User: The target is a DNA-binding response regulator from Muribaculaceae, possibly just one domain of it.

Target sequence: MMPKMDGFTMAKEIRKLSPTVPLLFLTAKSTIDDVEQGFEIGANDYLKKPFELRELIVRIKALLRRYGDNRTEDIRFAIGTYIFNVTTQTLSFGDKETELSHFEAKILERLATNIGKTVDASELMIAVWQRDEQSNRNSLHGYIHKLRRALRHDPSISIINQRGFGYMLVIRN

Starting minibinder sequence: MSPAEKFAKELLAFIDKAEKAAGGDPDKFLAAISKKMIRLREKYGPYLQIADPDSENPFYGLPPQ

Folding the sequences together gives this model.
């Protein structure tokens, strides 16, 4: 038996994790009270069913236009000789810059915040997938492998597998 | 370009293709957009959520469970 979640409860949970993500609800309900409740808990737009495809497209485009050329303040970590820019999801080594995937960047952020300390595999999986499922452990190993490759040019950097617990970023010397 | 801008640019460019493939059917369009958003979220992060609270699978852009 799968528990059903109210759409407004769902919006509250989304907003705890992602306060600013544009949120479009598709709903059969059309009363003013239902719409007002959605906006009070953080929905950005509603589209009443039934709708034409063109209406959906216009609303999606409008929500995406919010991502303009505005600069945001960078969050940066030094990791050995690398600079990790969390905001842009990039690693810099001298004049070279590489992009990380979002999942790689989330994992590295948690490891870099806790240099020299083991970060539980469960915590890493929750940061990336918002849940701790055994099926995600193989994917986690894959992202750790990608991060080791991305950091390979500084031999002082290691990501250590603490078997049964998690991973630890260390910097020697 | 920020990850949010990259997400938006790629999704906007995909919309025309998804619209043509859908042939006016919003459900086919949403399925295509959902699949694209799964990949874009892995690459750039979550920058759009479309939800249908009346559906048993209410989150477009997340893998079904």
């Amino acid at each position: 038996m799968m528990p059903k979640m109210d759409g407004f409860t769902m919006a509250k949970e989304i907003r705890k994790l992602s306060p600013t993500v544009p949120l479009l609800f598709l709903t059969a309900k059309s009363t003013i009270d239902d719409v007002e409740q959605g906006f009070e808990i953080g929905a950005n737009d509603y589209l009443k069913k039934p709708f034409e495809l063109r209406e959906l497209i216009v609303r999606i485009k409008a929500l995406l236009r919010r991502y303009g050329d505005n600069r945001t303040e960078d969050i940066r970590f030094a990791i050995g000789t690398y600079i990790f820019n969390v905001t842009t999801q990039t690693l810099s080594f001298g004049d070279k810059e590489t992009e990380l995937s979002h999942f790689e960047a989330k994992i590295l952020e948690r490891l870099a915040t806790n240099i020299g300390k083991t970060v539980d595999a469960s915590e890493l999986m929750i940061a990336v997938w918002q849940r701790d499922e055994q099926s995600n452990r193989n994917s986690l190993h894959g992202y750790i492998h990608k991060l080791r490759r991305a950091l390979r040019h500084d031999p002082s950097i290691s990501i250590i597998n603490q078997r049964g617990f998690g991973y630890m970023l260390v910097i020697r010397n | 370009m920020s990850p949010a801008e990259k997400f938006a640019k790629e999704l906007l460019a995909f919309i025309d293709k998804a619209e043509k493939a859908a042939g006016g059917d919003p459900d086919k369009f949403l399925a295509a957009i959902s699949k694209k958003m799964i990949r874009l979220r892995e690459k750039y992060g979550p920058y759009l959520q479309i939800a249908d609270p009346d559906s048993e699978n209410p989150f477009y852009g997340l893998p079904p469970q």

Model: All structures and binding outcomes discussed here are computed predictions rather than measurements.

User: What does Q49L+I50M do to the starting binder?

Model: The modelled interaction stays about the same. Both mutations lie in the binder's strand, which keeps its backbone hydrogen bonds to target P22 and L24. Leucine adds nonpolar contact with target I14 and V21, while methionine loses the isoleucine's contact with target L26, so gain and loss may cancel. The starting sequence remains the working design.

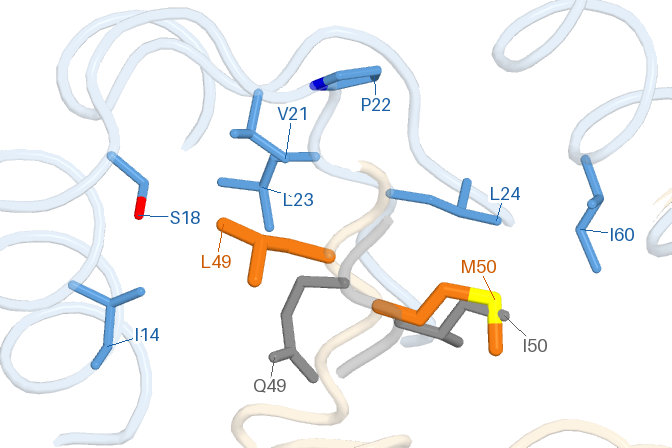
Q49L+I50M near target I14, V21, L24 and I60, with old side chains in gray, new ones in orange and target residues in blue. These views use one predicted model apiece and draw its polar contacts as dashes; only those that persist from model to model count as bonds in the text.

User: What about E5D+F59M?

Model: There is no real change in the modelled interaction. In the binder's first helix, D5 hydrogen-bonds to the backbone of target G68, which E5 only grazes. In the tail loop, M59 covers target M10 and I14 just as phenylalanine does, suggesting that either hydrophobic side chain serves. Neither mutation is kept.

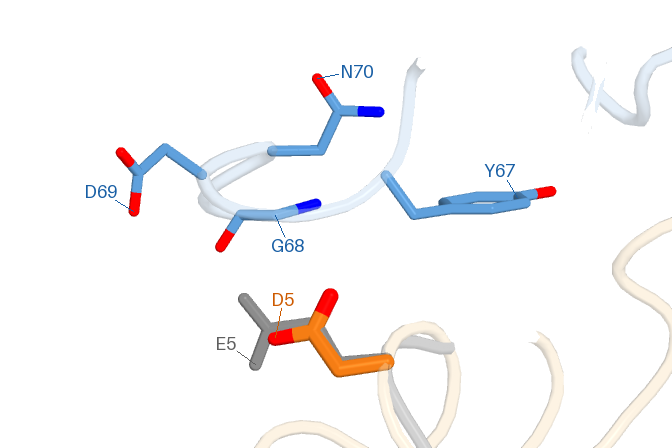
E5D beside target Y67, G68, D69 and N70.

User: And K43L+P53T?

Model: The modelled interaction holds level, so the pair is dropped. Binder position 43, in the second helix, bonds to target H102 through its backbone with either side chain. In the loop after the strand, T53 supplies the hydrogen-bond donors that proline lacks and bonds to target G7, L26 and T27. The contacts don't explain why this brings no advantage.

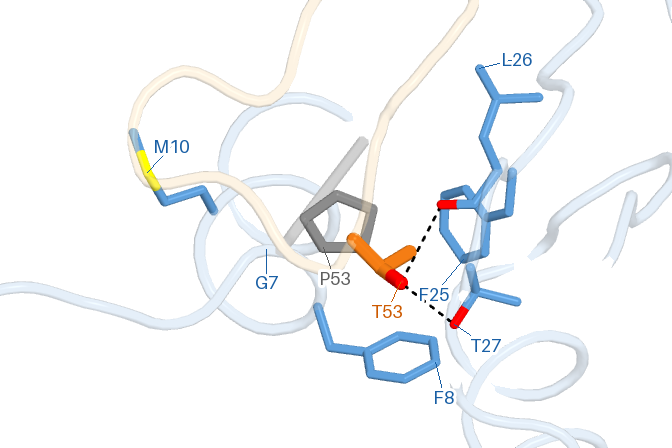
P53T among target G7, F8, F25, L26 and T27.

User: How does E19W+F29Y fare?

Model: It leaves the modelled interaction much as it is. F29, in the binder's second helix, rests on a hydrophobic patch of target L53, L56, I57 and I60, and tyrosine keeps only L53 and L56. In the first helix, W19 lies against target L53 instead of I57. The packing shifts without evident benefit, and the working design stands.

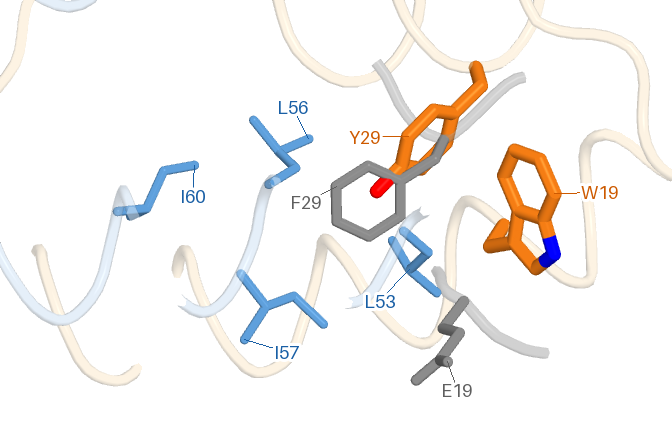
E19W+F29Y against target L53, L56, I57 and I60.

User: What happens with F29Y+D54S?

Model: Again the modelled interaction hardly moves. The binder's Y29 reaches target L53, L56 and I57, though not I60, so this patch seems to tolerate either aromatic ring. Loop position 54 trades a hydrogen bond to the backbone of target A28 for one to target K49. Neither mutation carries forward.

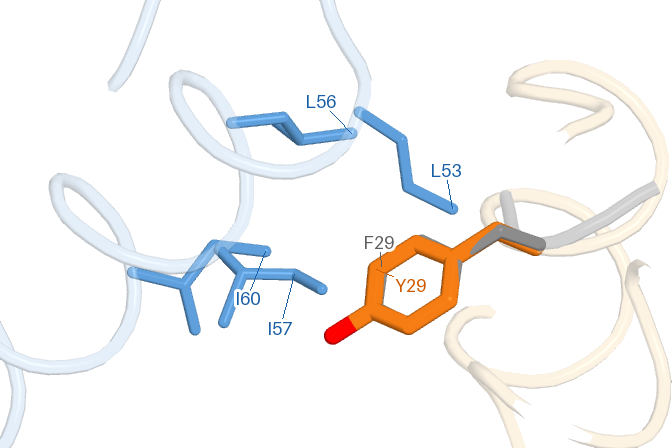
F29Y beside target L53, L56, I57 and I60.

User: What does G24D+F59W do?

Model: The modelled interaction is essentially unchanged, and so is the working design. Binder position 24, between the helices, only brushes target L53 as either residue. W59 extends to target M5 while keeping M10 and I14, but extra bulk on this nonpolar surface appears to earn little.

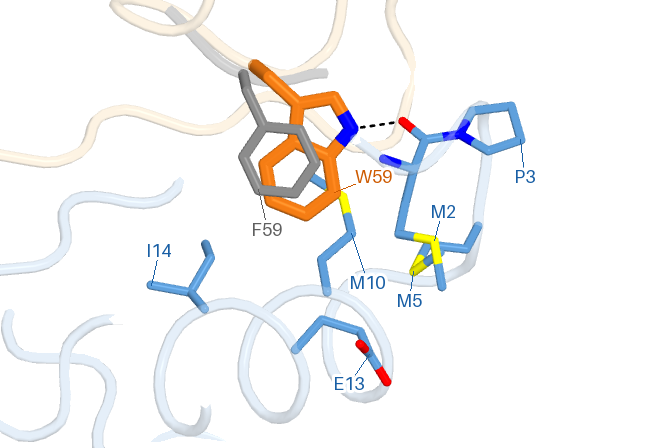
F59W near target M5, M10 and I14.

User: How about E19V+D25E?

Model: This makes no appreciable difference to the modelled interaction. The binder's V19 meets target L53 where glutamate meets I57, and loop position 25 goes from skimming target L53 to no lasting contact. Both positions probably sit at the rim, where side-chain identity matters little. The pair is set aside.

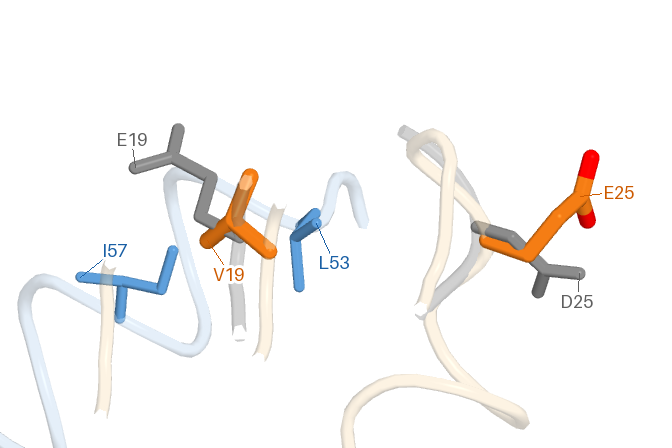
E19V+D25E near target L53 and I57.

User: What comes of A22S+A51F?

Model: The modelled interaction gets stronger, and this becomes the working design. On the binder's strand, A51 bonds to the backbone of target L24 and L26 but packs only against F25. Phenylalanine keeps all that and also reaches target G7, F8, A11 and I41, apparently filling a hydrophobic pocket that alanine leaves empty. Binder position 22 stays marginal to target L53, so A51F is the likelier cause, although the mutations arrive together.

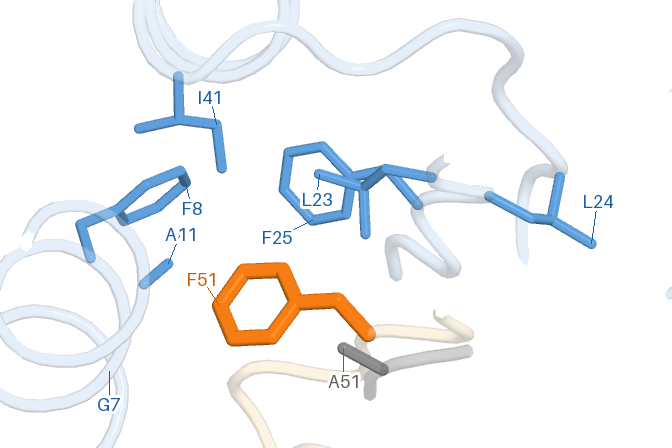
A51F among target G7, F8, A11, F25 and I41.

User: And K6R+Q49F?

Model: These make the modelled interaction stronger, and both join the working design. R6, in the binder's first helix, preserves lysine's salt bridge to target E99. On the strand, F49 gives up glutamine's hydrogen bonds to target R15 and S18 and lies against I14, S18, V21 and L23, with its backbone pairing intact. A broad ring plausibly covers this mostly nonpolar surface better than glutamine or the earlier leucine, though arginine may contribute too.

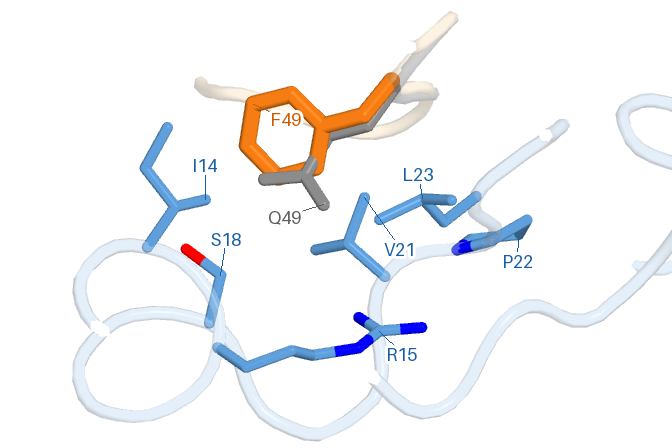
Q49F beside target I14, R15, S18, V21 and L23.

User: What is the effect of F29I+D54V?

Model: The modelled interaction gets weaker, so neither stays. The binder's I29 holds only target L53, losing the ring's reach to L56 and I57. V54 cannot form the salt bridge that D54 makes with target K49 in the working design. Either loss could matter, since the tolerated tyrosine and serine preserve an aromatic ring and a polar bond, respectively.

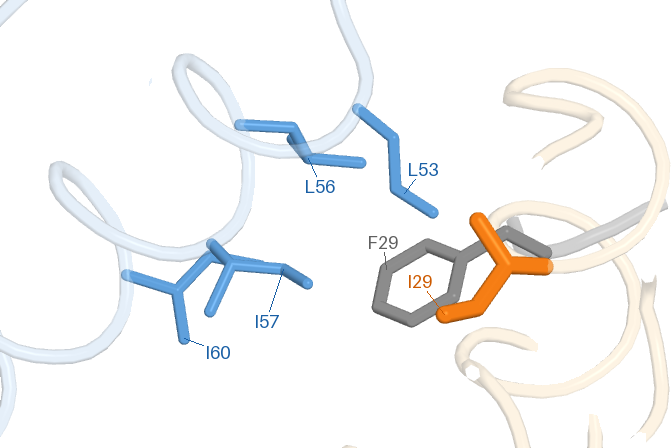
F29I against target L53, L56, I57 and I60.

User: What about L12R+F49K?

Model: A weaker modelled interaction results, and the pair is discarded. In the binder's first helix, R12 loses leucine's contact with target L64 and sits against the like-charged K61. Lysine at binder position 49 keeps the backbone pairing and touches target I14 and V21, but loses S18 and L23. Both mutations bring charge to largely nonpolar contacts, which probably accounts for the decline.

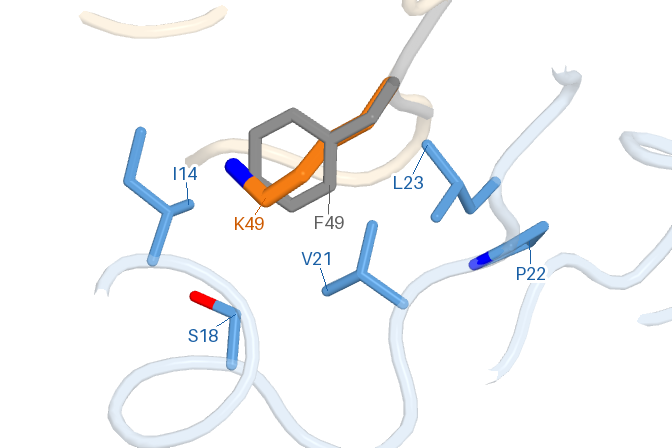
F49K near target I14, S18, V21 and L23.

User: How does R41A+G45N turn out?

Model: It weakens the modelled interaction. R41, in the binder's second helix, lies against target F103 and hydrogen-bonds to Q130, and alanine reaches neither. Loop position 45 loses its faint touch on target H102. Farther away, binder P3 leaves target T88 and Q89, and the R6 salt bridge to target E99 disappears, hinting that this whole side of the interface loosens. The working design is retained.

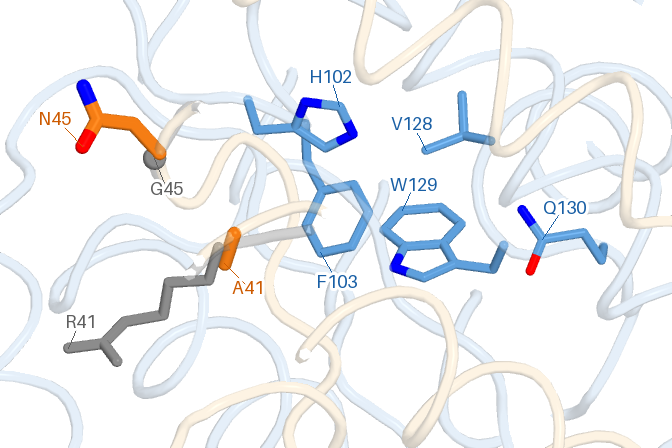
R41A+G45N near target H102, F103 and Q130.

User: What does Y47A+F51S do?

Model: The modelled interaction weakens, and both mutations are rejected. The binder's S51 keeps its backbone bonds and its contact with target F25, but vacates the pocket around G7, F8, A11 and I41. Just before the strand, A47 still touches target Y67 but loses the backbone hydrogen bond to it. The emptied pocket is the likelier cost, though this step cannot separate the two.

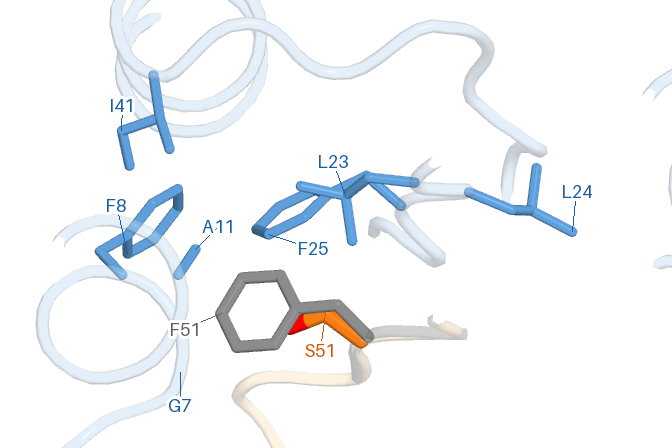
F51S among target G7, F8, A11, F25 and I41.

User: And S2F+L11S?

Model: The modelled interaction comes out weaker, so the working design stays. Near the binder's N-terminus, F2 gains contact with target T88, where serine only brushes N70. S11 still touches target L64, so the contacts give no clear explanation. A small polar residue may cover that leucine poorly or support the binder's first helix less well.

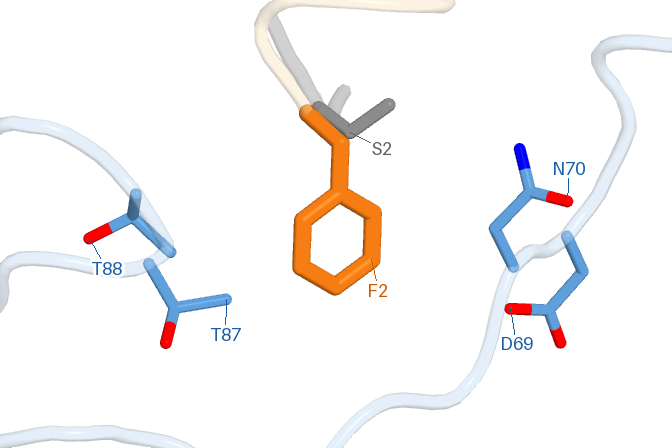
S2F near target N70, T87 and T88.

User: What happens with R41V+L48A?

Model: This pair makes the modelled interaction weaker and is not kept. L48, just ahead of the binder's strand, nestles against target P22, L63 and L64, which alanine scarcely reaches. V41 loses arginine's contacts with target F103 and Q130. Both sites seem to need a longer side chain, but their shares of the loss are unknown.

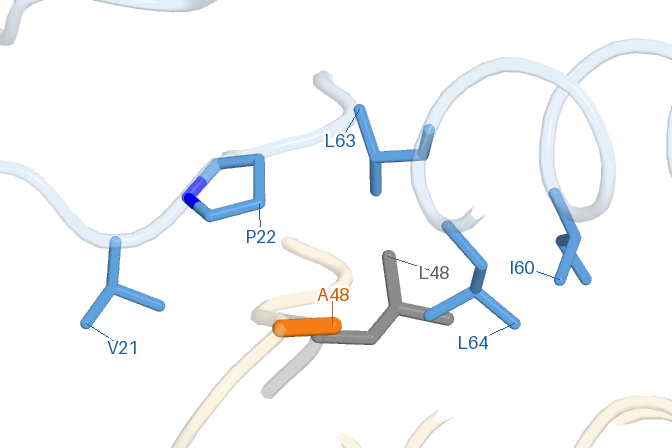
L48A beside target V21, P22, L63 and L64.

User: How about F7Y+S55E?

Model: The modelled interaction gets stronger, and the working design takes both. In the binder's first helix, Y7 rests on target L64 as phenylalanine does, while loop position 55 has no persistent target contact before or after. The gains appear nearby, where binder E56 forms a salt bridge with target K4 and binder P58 regains target M10. The benefit may be indirect, through the position of that loop, and cannot be assigned to either mutation.

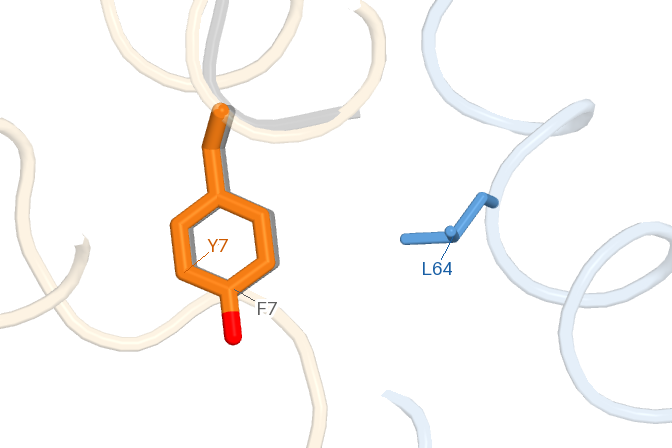
F7Y beside target L64.

User: What does P46Y+F51I do?

Model: The modelled interaction becomes much weaker, and the pair is dropped. The binder's I51 retains the backbone pairing and target F25, but loses G7, F8, A11, L23 and I41. Being hydrophobic is apparently not enough without the ring's reach. Y46 also loses the loop proline's packing against target H102 and Q130, so disturbing both sites may explain the size of the fall.

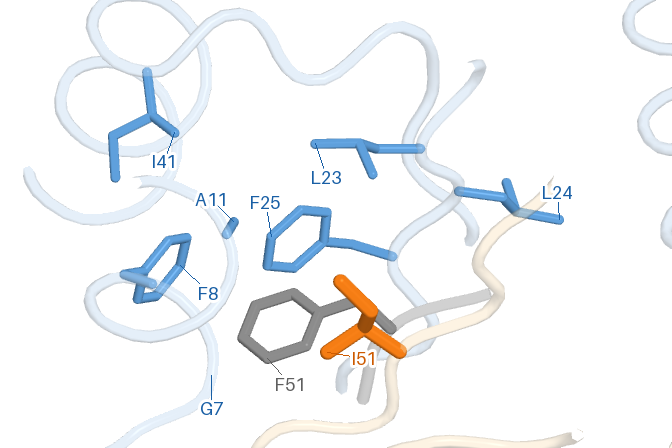
F51I among target G7, F8, A11, L23, F25 and I41.

User: And L62D+P63Q?

Model: These tail mutations leave the modelled interaction weaker, and neither is adopted. The binder's L62 packs against target I14, whereas the charged aspartate finds no steady partner. Q63 loses the backbone hydrogen bond that proline makes to target R131. Binder E56 and Q65 also lose their bonds to target K4 and M5, suggesting that the tail as a whole sits less securely.

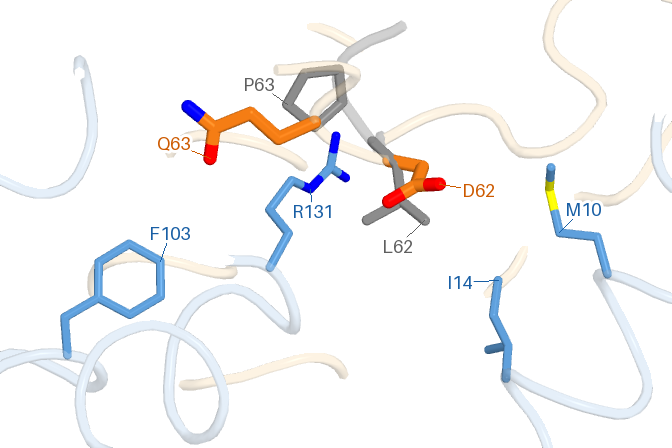
L62D+P63Q near target M10, I14, F103 and R131.

User: What about P3A+R41I?

Model: The modelled interaction gets weaker, so the working design is unchanged. In the binder's first helix, A3 keeps target Q89 and exchanges packing on T88 for a backbone bond to T87. I41 loses target F103, as does neighbouring binder E42. Every replacement of R41 accompanies a decline, which suggests that arginine matters, though it is never changed alone.

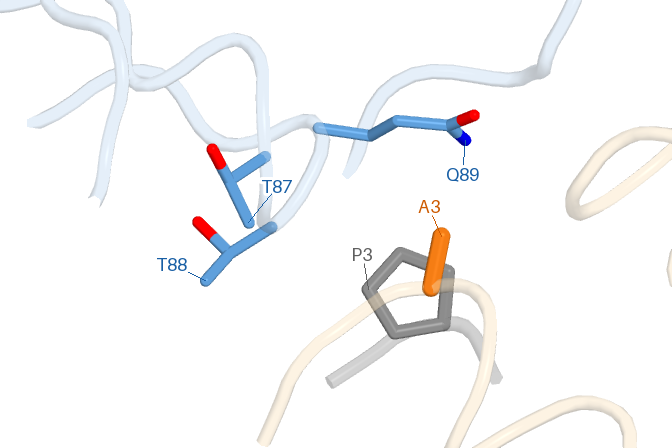
P3A beside target T87, T88 and Q89.

User: Which design is best overall, and what does this target want from a binder?

Model: The best carries K6R+F7Y+A22S+Q49F+A51F+S55E. Its modelled interaction is much stronger than the starting binder's, and its interface is predicted with confidence.

Final sequence: MSPAERYAKELLAFIDKAEKASGGDPDKFLAAISKKMIRLREKYGPYLFIFDPDEENPFYGLPPQ

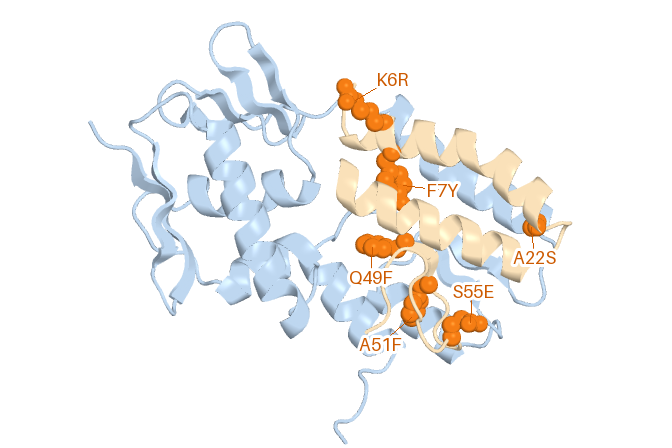
The final complex, with the target in pale blue, the binder in pale orange and side chains that differ from the start as orange spheres.

The predictions favor a binder strand that pairs with the backbone of target P22, L24 and L26 and carries aromatic rings at positions 49 and 51. Binder F51 fills the pocket formed by target G7, F8, A11, F25 and I41, while binder F49 covers target I14, V21 and L23.

Around the strand, they favor hydrophobic residues at binder positions 11, 12 and 48 against target L64, an aromatic at 29 against target L53, L56 and I57, and nonpolar residues at 59 and 62 against target I14. They also favor keeping binder R41 by target F103 and the prolines at binder positions 46 and 63. Charge pairs complete the interface, with binder R6, D54 and E56 meeting target E99, K49 and K4, respectively.

Binder positions 19, 24 and 25 appear forgiving, and extra contacts alone do not ensure stronger predicted binding. Since mutations come in pairs, individual effects remain inferences, but the predictions argue against smaller side chains at binder positions 29, 41, 48 and 51, and against polar or charged ones at 11, 12, 49 and 62.